The target was a bacterial DUF3124 domain-containing protein.

Target sequence: MKIPRWFRPVVAGVVLAAPLAAGAEAPAMVRGQLLYVPVYSEVPYGDKGVDLNLTATLSLRNTDRGHAIRLKRIDYYSATGSLVRAYLRQGETLRPMASTEAIVKESDRSGGISASFLVEWESDKPVSAPVVEALMVSSSYNQGLAFNSPARVLEERR

Starting minibinder: ESLVEMFMDIMARAPGLGPEKQRRYDRLEMAFIFAYSQAEANGASEAEQRRMVRAHFERLGELIDQ

The predicted pose of the binder on its target:
């Protein structure tokens, strides 16, 4: 007795599980943010108490194609919570698609290990949020180290 | 508790950690930098990112209180 070995291909109703496209939302348009950017001006290396000094470069990029934003604060805090440097003396305009940076030099140890930037910006119009991140780099002692820290939103105005 | 209030609280309380707690604090910050960057690269939602920041500040606060 032979059992037929074919049966109709079920049209796989491939469930197009419509992916819940939950992760593909349009960027929110906002009027300002207060941002936290943790950075390292030095990092422990090995077990012998040697620290690698880092250059930390904070970059701020206005990704709105039509509107300027106003940078209100770029403040650098040490690991002990002290305000080390205010990079802006007064508000600064960042034109559409323009960028600016704040640099903590490799020789600058005032921030310690767990330093931070506090960044504030605003706009009179809803805009795409600027891209704000820090890049840490060292080439000391034949050790290539590079990593980034994106900004984290503490407060947002719509 | 807003995230701004939590951040300012951590900044006010970080001074005076002993060397061992400071090392642990620094390791938590480094680990968070990498975890957050990876989550962002993997398409984490704004809500998930905010939960990560809150959890991080809670962890730092717990460390300080030990």
């Amino acid at each position: 007795m032979k059992i037929p070995r074919w049966f109709r291909p079920v049209v796989a109703g491939v469930v197009l599980a419509a992916p819940l496209a939950a992760g593909a939302e349009a960027p929110a348009m906002v009027r300002g943010q207060l941002l936290y950017v943790p950075v390292y001006s030095e990092v422990p290396y090995g077990d012998k108490g040697v620290d690698l000094n880092l250059t930390a470069t904070l970059s701020l990029r206005n990704t709105d194609r039509g509107h300027a934003i106003r940078l209100k604060r770029i403040d650098y805090y040490s690991a002990t919570g002290s305000l080390v440097r205010a990079y802006l003396r007064q508000g600064e305009t960042l034109r559409p698609m323009a960028s600016t940076e704040a640099i903590v030099k490799e020789s600058d140890r005032s921030g310690g290990i767990s330093a931070s930037f506090l960044v504030e910006w605003e706009s009179d119009k809803p805009v795409s949020a600027p891209v704000v991140e820090a890049l840490m780099v060292s080439s000391s002692y034949n050790q290539g180290l590079a990593f980034n820290s994106p900004a984290r939103v503490l407060e947002e105005r719509r | 508790e807003s995230l701004v209030e939590m951040f300012m609280d951590i900044m006010a309380r970080a001074p005076g950690l002993g060397p061992e707690k400071q090392r642990r604090y620094d390791r938590l910050e480094m680990a968070f930098i990498f975890a957050y960057s990876q989550a962002e690269a993997n398409g984490a939602s704004e809500a998930e990112q905010r939960r990560m920041v809150r959890a991080h500040f809670e962890r730092l606060g717990e460390l300080i209180d030990q």

Nothing was measured in a lab: every structure and outcome here was a computed prediction.

We began with D26→N and M30→L, in the binder's second helix. Against the starting design, the pair likely won on binding by a wide margin. The start had no reliable pose. Now N26 made a backbone hydrogen bond with target Y40 and touched I113 and S114, while L30 lay against target Y40, V43 and F147. A neutral amide and a leucine plausibly suited this largely nonpolar patch, though neither was tested alone. This design became the incumbent.

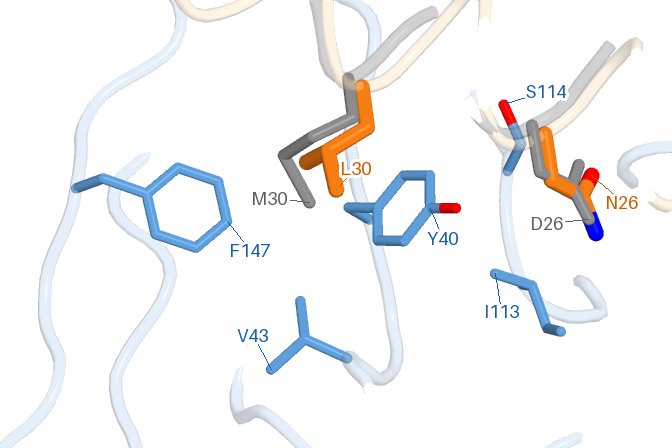
D26→N and M30→L beside target Y40, V43, I113, S114 and F147, with old side chains gray, new ones orange and target residues blue. Only one of the repeated predictions is pictured each time, with dashes for its possible hydrogen bonds; the text counts only contacts that most of the models share.

Next came V4→I and I33→E, and predicted affinity was badly compromised. The variant could not be placed with confidence. I33 had nestled against target P38, Y40, F147 and S149, so the cost of burying a charge there was the likelier culprit, though V4 had also touched the target.

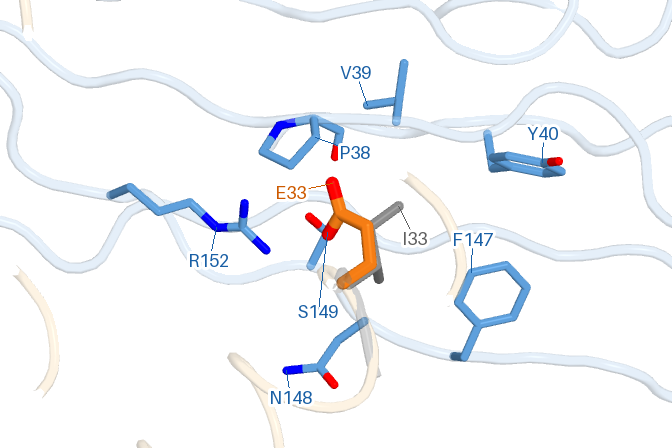
I33→E, laid onto the earlier pose, near target P38, Y40, F147 and S149.

Were the binder to take on F7→M and L30→F, the prediction was a large loss of binding. No dependable pose emerged. F7, in the first helix, had rested on target Y36, L118 and L154. Methionine may have covered that patch poorly, or phenylalanine may have crowded the space that held L30.

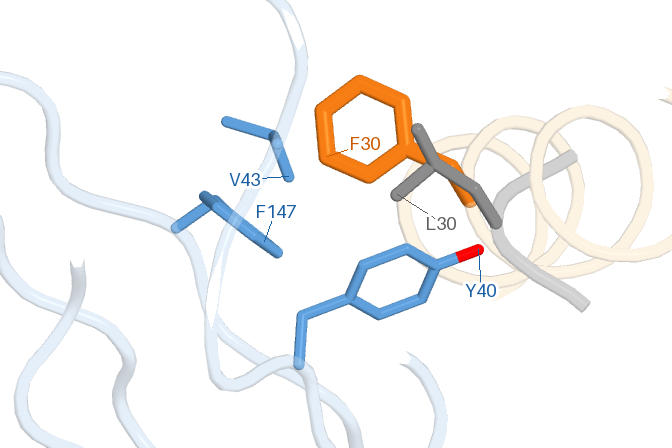
L30→F beside target Y40, V43 and F147.

With P15→D and R27→Y, the complex was likely far looser than the incumbent's. P15 had leaned on target T80, which aspartate only grazed, and tyrosine at 27 brushed target Y40 as lightly as arginine had. Binder F32 even gained a backbone hydrogen bond with target R152. Such modest contact changes did not explain so large a drop.

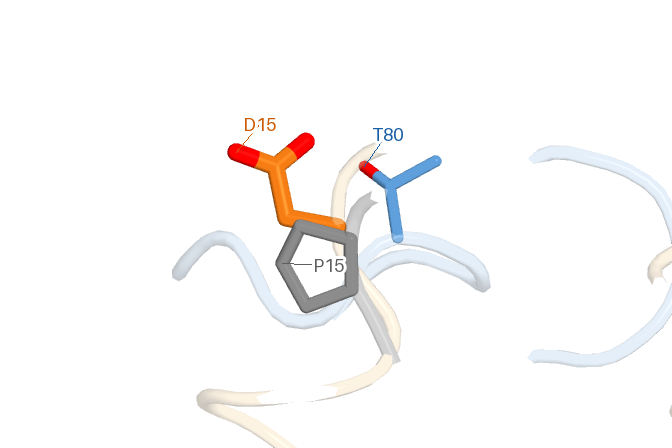
P15→D beside target T80.

Against the incumbent, A14→L with F57→Y likely lost heavily on binding. The pose became uncertain. A14 had sat against target T80, and F57, in the third helix, against target Y36 and L154. Either the added bulk at 14 or a hydroxyl in a nonpolar contact could have been responsible.

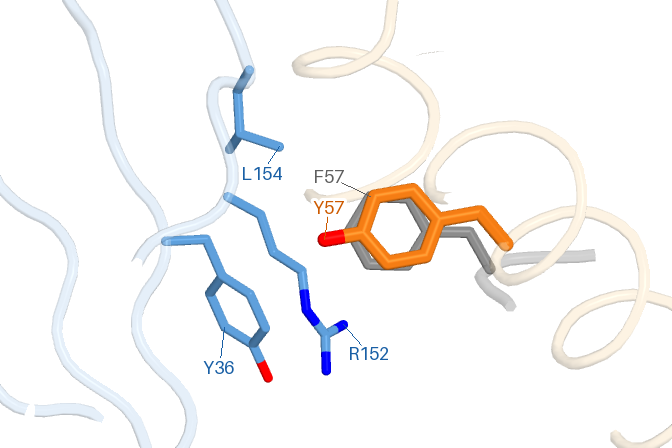
F57→Y beside target Y36, R152 and L154.

For Q22→E with V53→E, computed affinity fell sharply. No convincing arrangement was found. Q22 had only skimmed target A79 and T80, whereas V53 had packed against target R152. Glutamate near arginine might sound attractive, but a salt bridge needs suitable geometry, and this pair gave no sign of one.

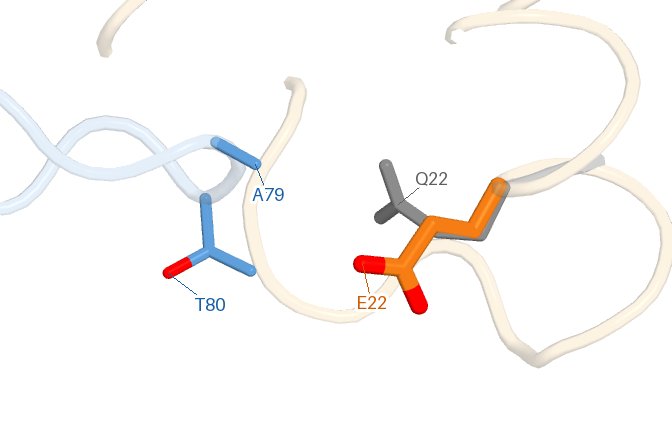
Q22→E, laid onto the earlier pose, near target A79 and T80.

Taking on L30→I and E40→N was predicted to cost a great deal of binding. The binder had no settled placement. Isoleucine branches closer to the backbone than leucine and may have fitted target Y40, V43 and F147 less well. But binder E40 had touched target P150, so the blame could not be assigned.

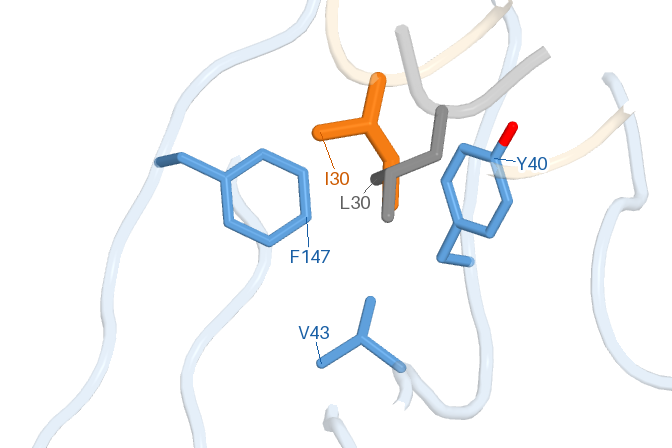
L30→I beside target Y40, V43 and F147.

The complex bearing V4→A and Y36→F was likely tighter than the incumbent's. Alanine kept valine's contact with target E155 but gave up L34 and L154. The binder's ring at 36 stayed on target P150 and R152 without its hydroxyl. The contacts offered no clear reason for the gain, and both edits were carried forward.

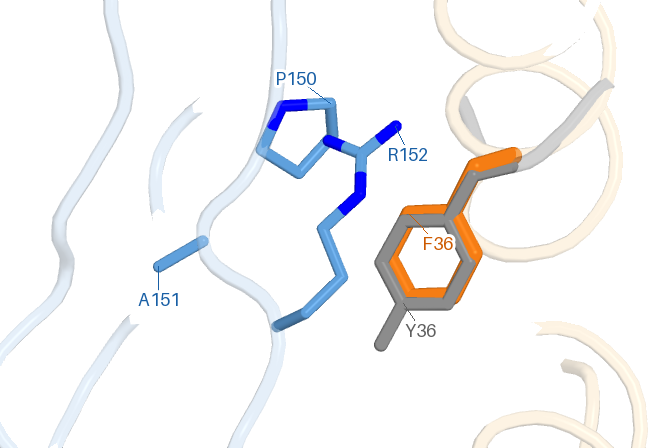
Binder Y36→F beside target P150, A151 and R152.

On its own, M11→T likely lost to the incumbent on binding, and by a lot. The model no longer settled on a pose. Methionine had stretched from the first helix to target Y77 and G81. Threonine, shorter, more polar and less comfortable in a helix, probably could not replace that reach.

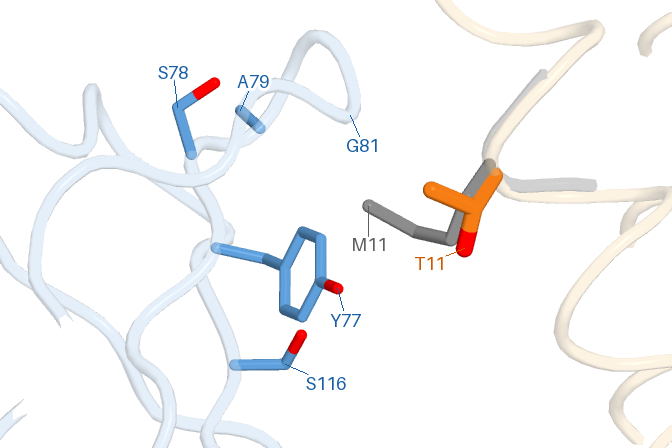
M11→T beside target Y77, S78, A79, G81 and S116.

For F32→N, predicted affinity improved. Phenylalanine had simply lain against target R152, while asparagine formed hydrogen bonds with it, involving both backbone and side chain. With only one edit in play, the inference was fairly direct: this spot preferred a polar partner to a large ring. N32 joined the incumbent.

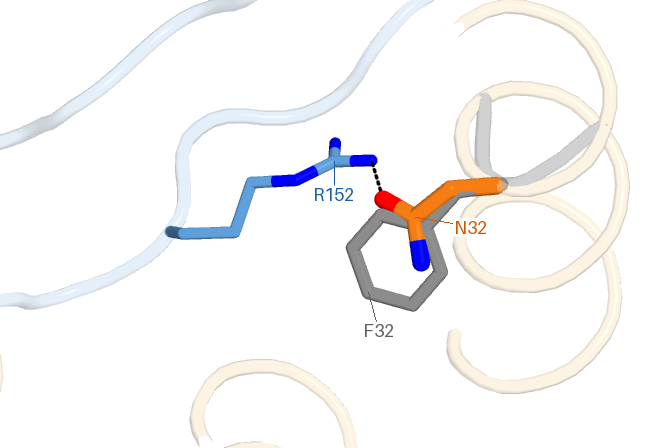
F32→N beside target R152.

Were the binder to adopt E29→Q and F36→I, a large loss of binding was expected. Confidence in the pose disappeared. E29 had hydrogen-bonded to target Y36, and F36 had covered target P150 and R152. Glutamine may have weakened that bond, or isoleucine may have been a poor substitute for a flat ring.

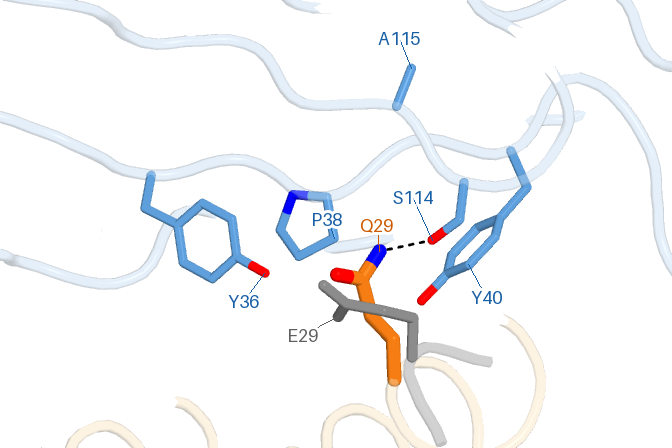
E29→Q beside target Y36, P38, Y40, S114 and A115.

With L3→Y and R27→E, the complex was likely much looser than the incumbent's. It had no trustworthy pose. L3 had met target L154, leucine against leucine, where tyrosine may have been too bulky. R27 had hardly reached the target, though reversing its charge could have disturbed the binder itself.

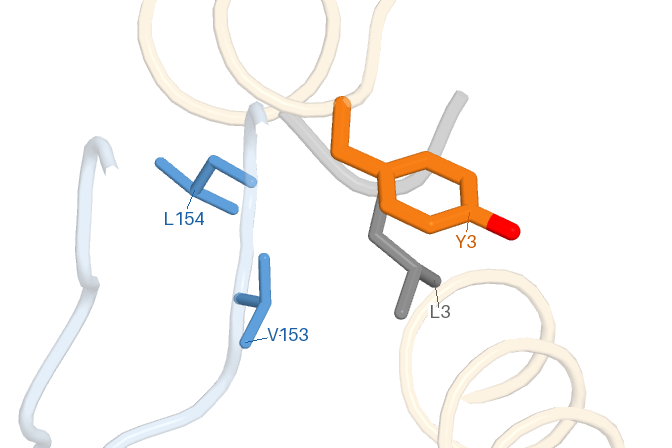
L3→Y beside target V153 and L154.

Against the incumbent, L30→E with E40→I likely lost badly on binding. E30 made a backbone hydrogen bond with target Y40 but lacked leucine's contact with F147, while I40 stayed on target P150. Elsewhere, binder N26 stopped packing on target Y40, I33 left target V39, and S37 lost its hydrogen bond to target N148. A charge in the aromatic patch had plausibly unsettled the second helix.

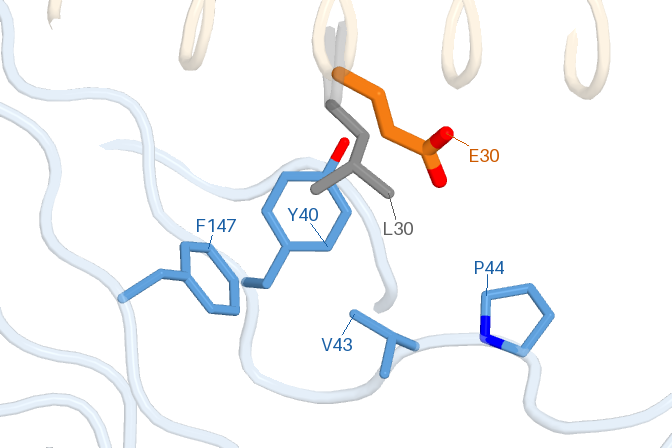
L30→E beside target Y40, V43, P44 and F147.

For the reversal F36→Y, predicted affinity was essentially unaltered, and the incumbent stayed. Both rings rested on target P150 and R152, so the hydroxyl seemed to matter little. That hinted that V4→A had supplied the earlier gain, although position 32 had changed in between.

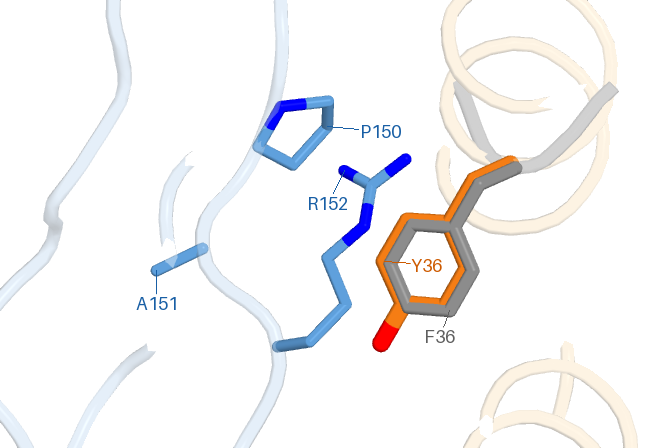
Binder F36→Y beside target P150, A151 and R152.

Taking on I33→Y was predicted to bring a steep loss of binding. Tyrosine hydrogen-bonded to the backbone of target N148 but gave up P38 and V39, and the pose shifted. The first helix picked up contacts, while binder N26 lost its hold on target Y40 and L30 left target F147. The ring was apparently too large, dislodging its neighbors for the sake of a new bond.

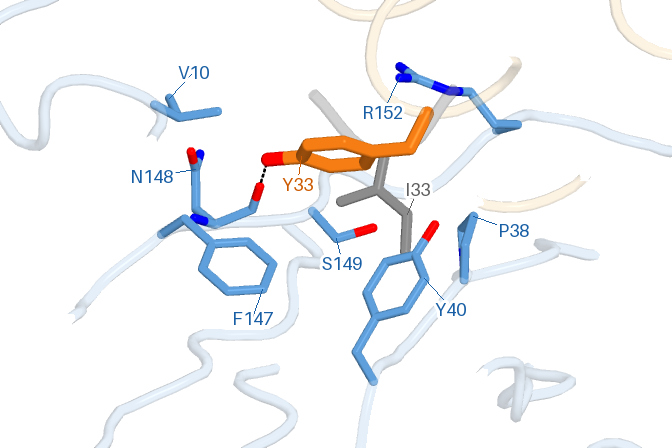
I33→Y among target V10, P38, Y40, F147, N148, S149 and R152.

The complex bearing M8→R and E29→H was likely far looser than the incumbent's. Neither residue at 8 touched the target steadily. Histidine traded glutamate's bond to target Y36 for backbone hydrogen bonds to V39 and A115, and packed on P38, Y40 and S114. The third helix gained bonds too, but binder N32 lost its hydrogen bonds with target R152, which may have outweighed the gains.

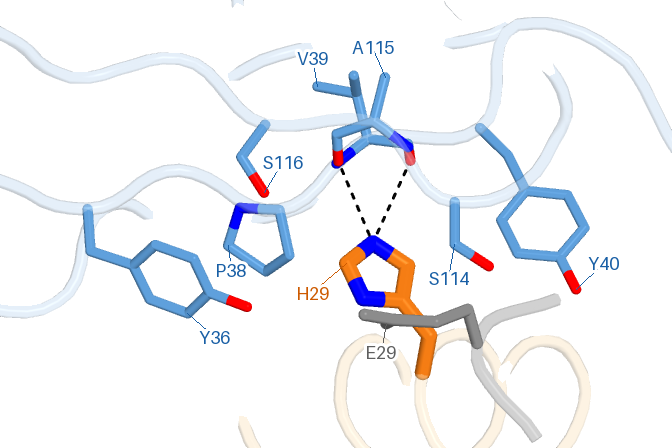
E29→H beside target Y36, P38, V39, Y40, S114 and A115.

Against the incumbent, E29→H with E40→V likely won on binding. H29 made the same contacts as in the previous step, and this time N32 kept its bonds. Valine offered target P150 a nonpolar partner, while binder I33 let go of target Y40. The contrast cast suspicion on M8→R, but could not show whether H29 or V40 earned the gain. Both were carried forward.

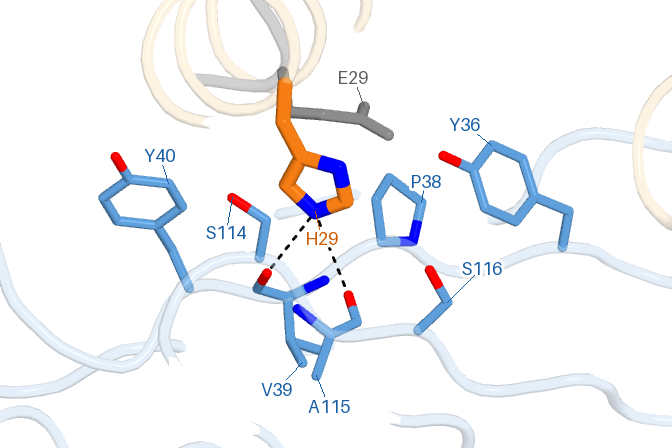
E29→H with target Y36, P38, V39, Y40, S114, A115 and S116.

For A14→V, computed affinity was severely compromised. Valine touched target T80 just as alanine had. Farther away, binder I33 regained target Y40 and N26 stopped packing on it. Those small rearrangements did not account for the size of the loss.

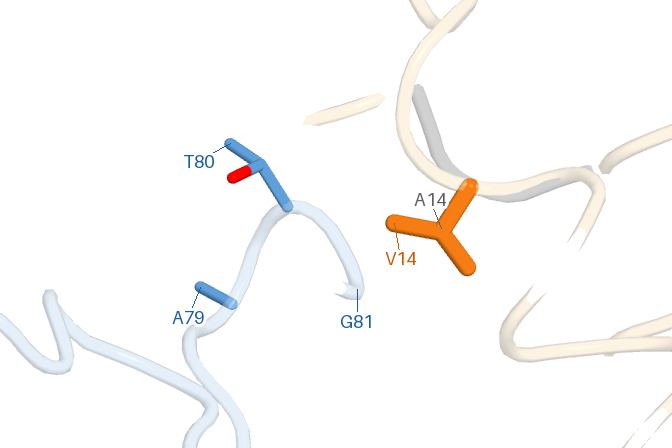
A14→V beside target A79, T80 and G81.

Were the binder to take on A14→V together with V53→T, the prediction was little change in binding, so the incumbent stayed. V14 still met target T80, and threonine, shaped much like valine, still met target R152. Binder M11 lost target Y77, and N32 lost its backbone bond with R152. The contacts did not explain why valine was tolerated here, so no simple size rule held at 14.

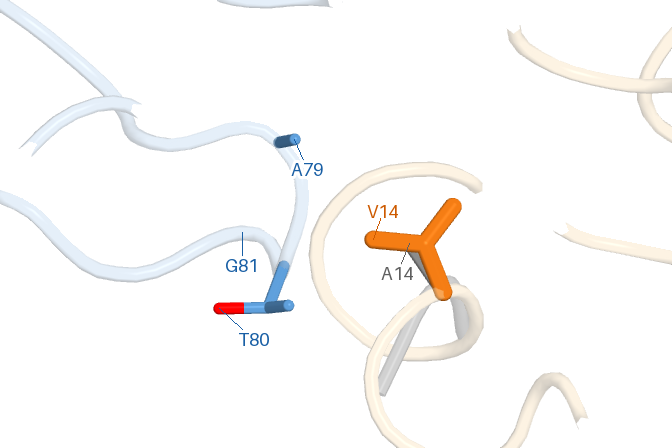
A14→V with target A79, T80 and G81.

The best design overall carried V4→A, D26→N, E29→H, M30→L, F32→N, Y36→F and E40→V. It had a confidently modelled interface and was predicted to bind far better than the start.

Final sequence: ESLAEMFMDIMARAPGLGPEKQRRYNRLHLANIFAFSQAVANGASEAEQRRMVRAHFERLGELIDQ

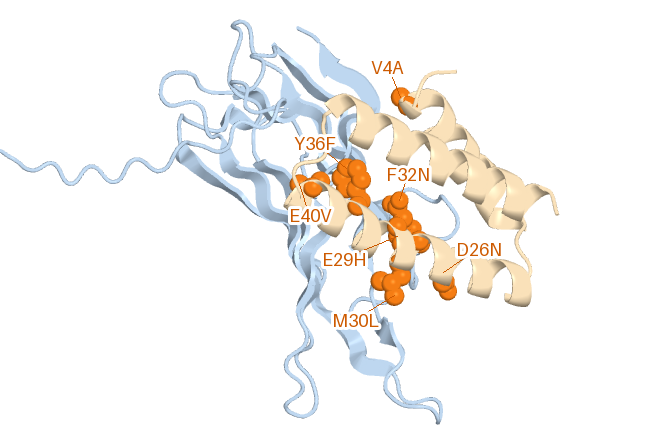
The whole final complex, with the target pale blue, the binder pale orange and side chains that differ from the start as orange spheres.

So what did this target want? The predictions favored a second helix with a nonpolar center: leucine at binder position 30 against target Y40 and F147, and isoleucine at 33 against target P38, V39, F147 and S149. Around that center they favored hydrogen-bonding side chains, with N26 at target Y40 and S114, H29 at the backbone of target V39 and A115, and N32 at target R152. Position 36 took either phenylalanine or tyrosine over target P150, with V40 alongside.

On the flanking helices, the predictions favored keeping the long methionine at 11 against target Y77, and the binder's L3, F7 and F57 around target L154, with F7 and F57 also on target Y36. Alanine sufficed at 4 and was the safer choice at 14, and valine or threonine could serve at 53.

They disfavored threonine at 11, tyrosine at 33 and, on the weaker evidence of paired edits, glutamate at 30, 33 or 53 and phenylalanine or isoleucine at 30. New hydrogen bonds tended not to pay when they came at the expense of the existing hold on target Y40, F147 or R152.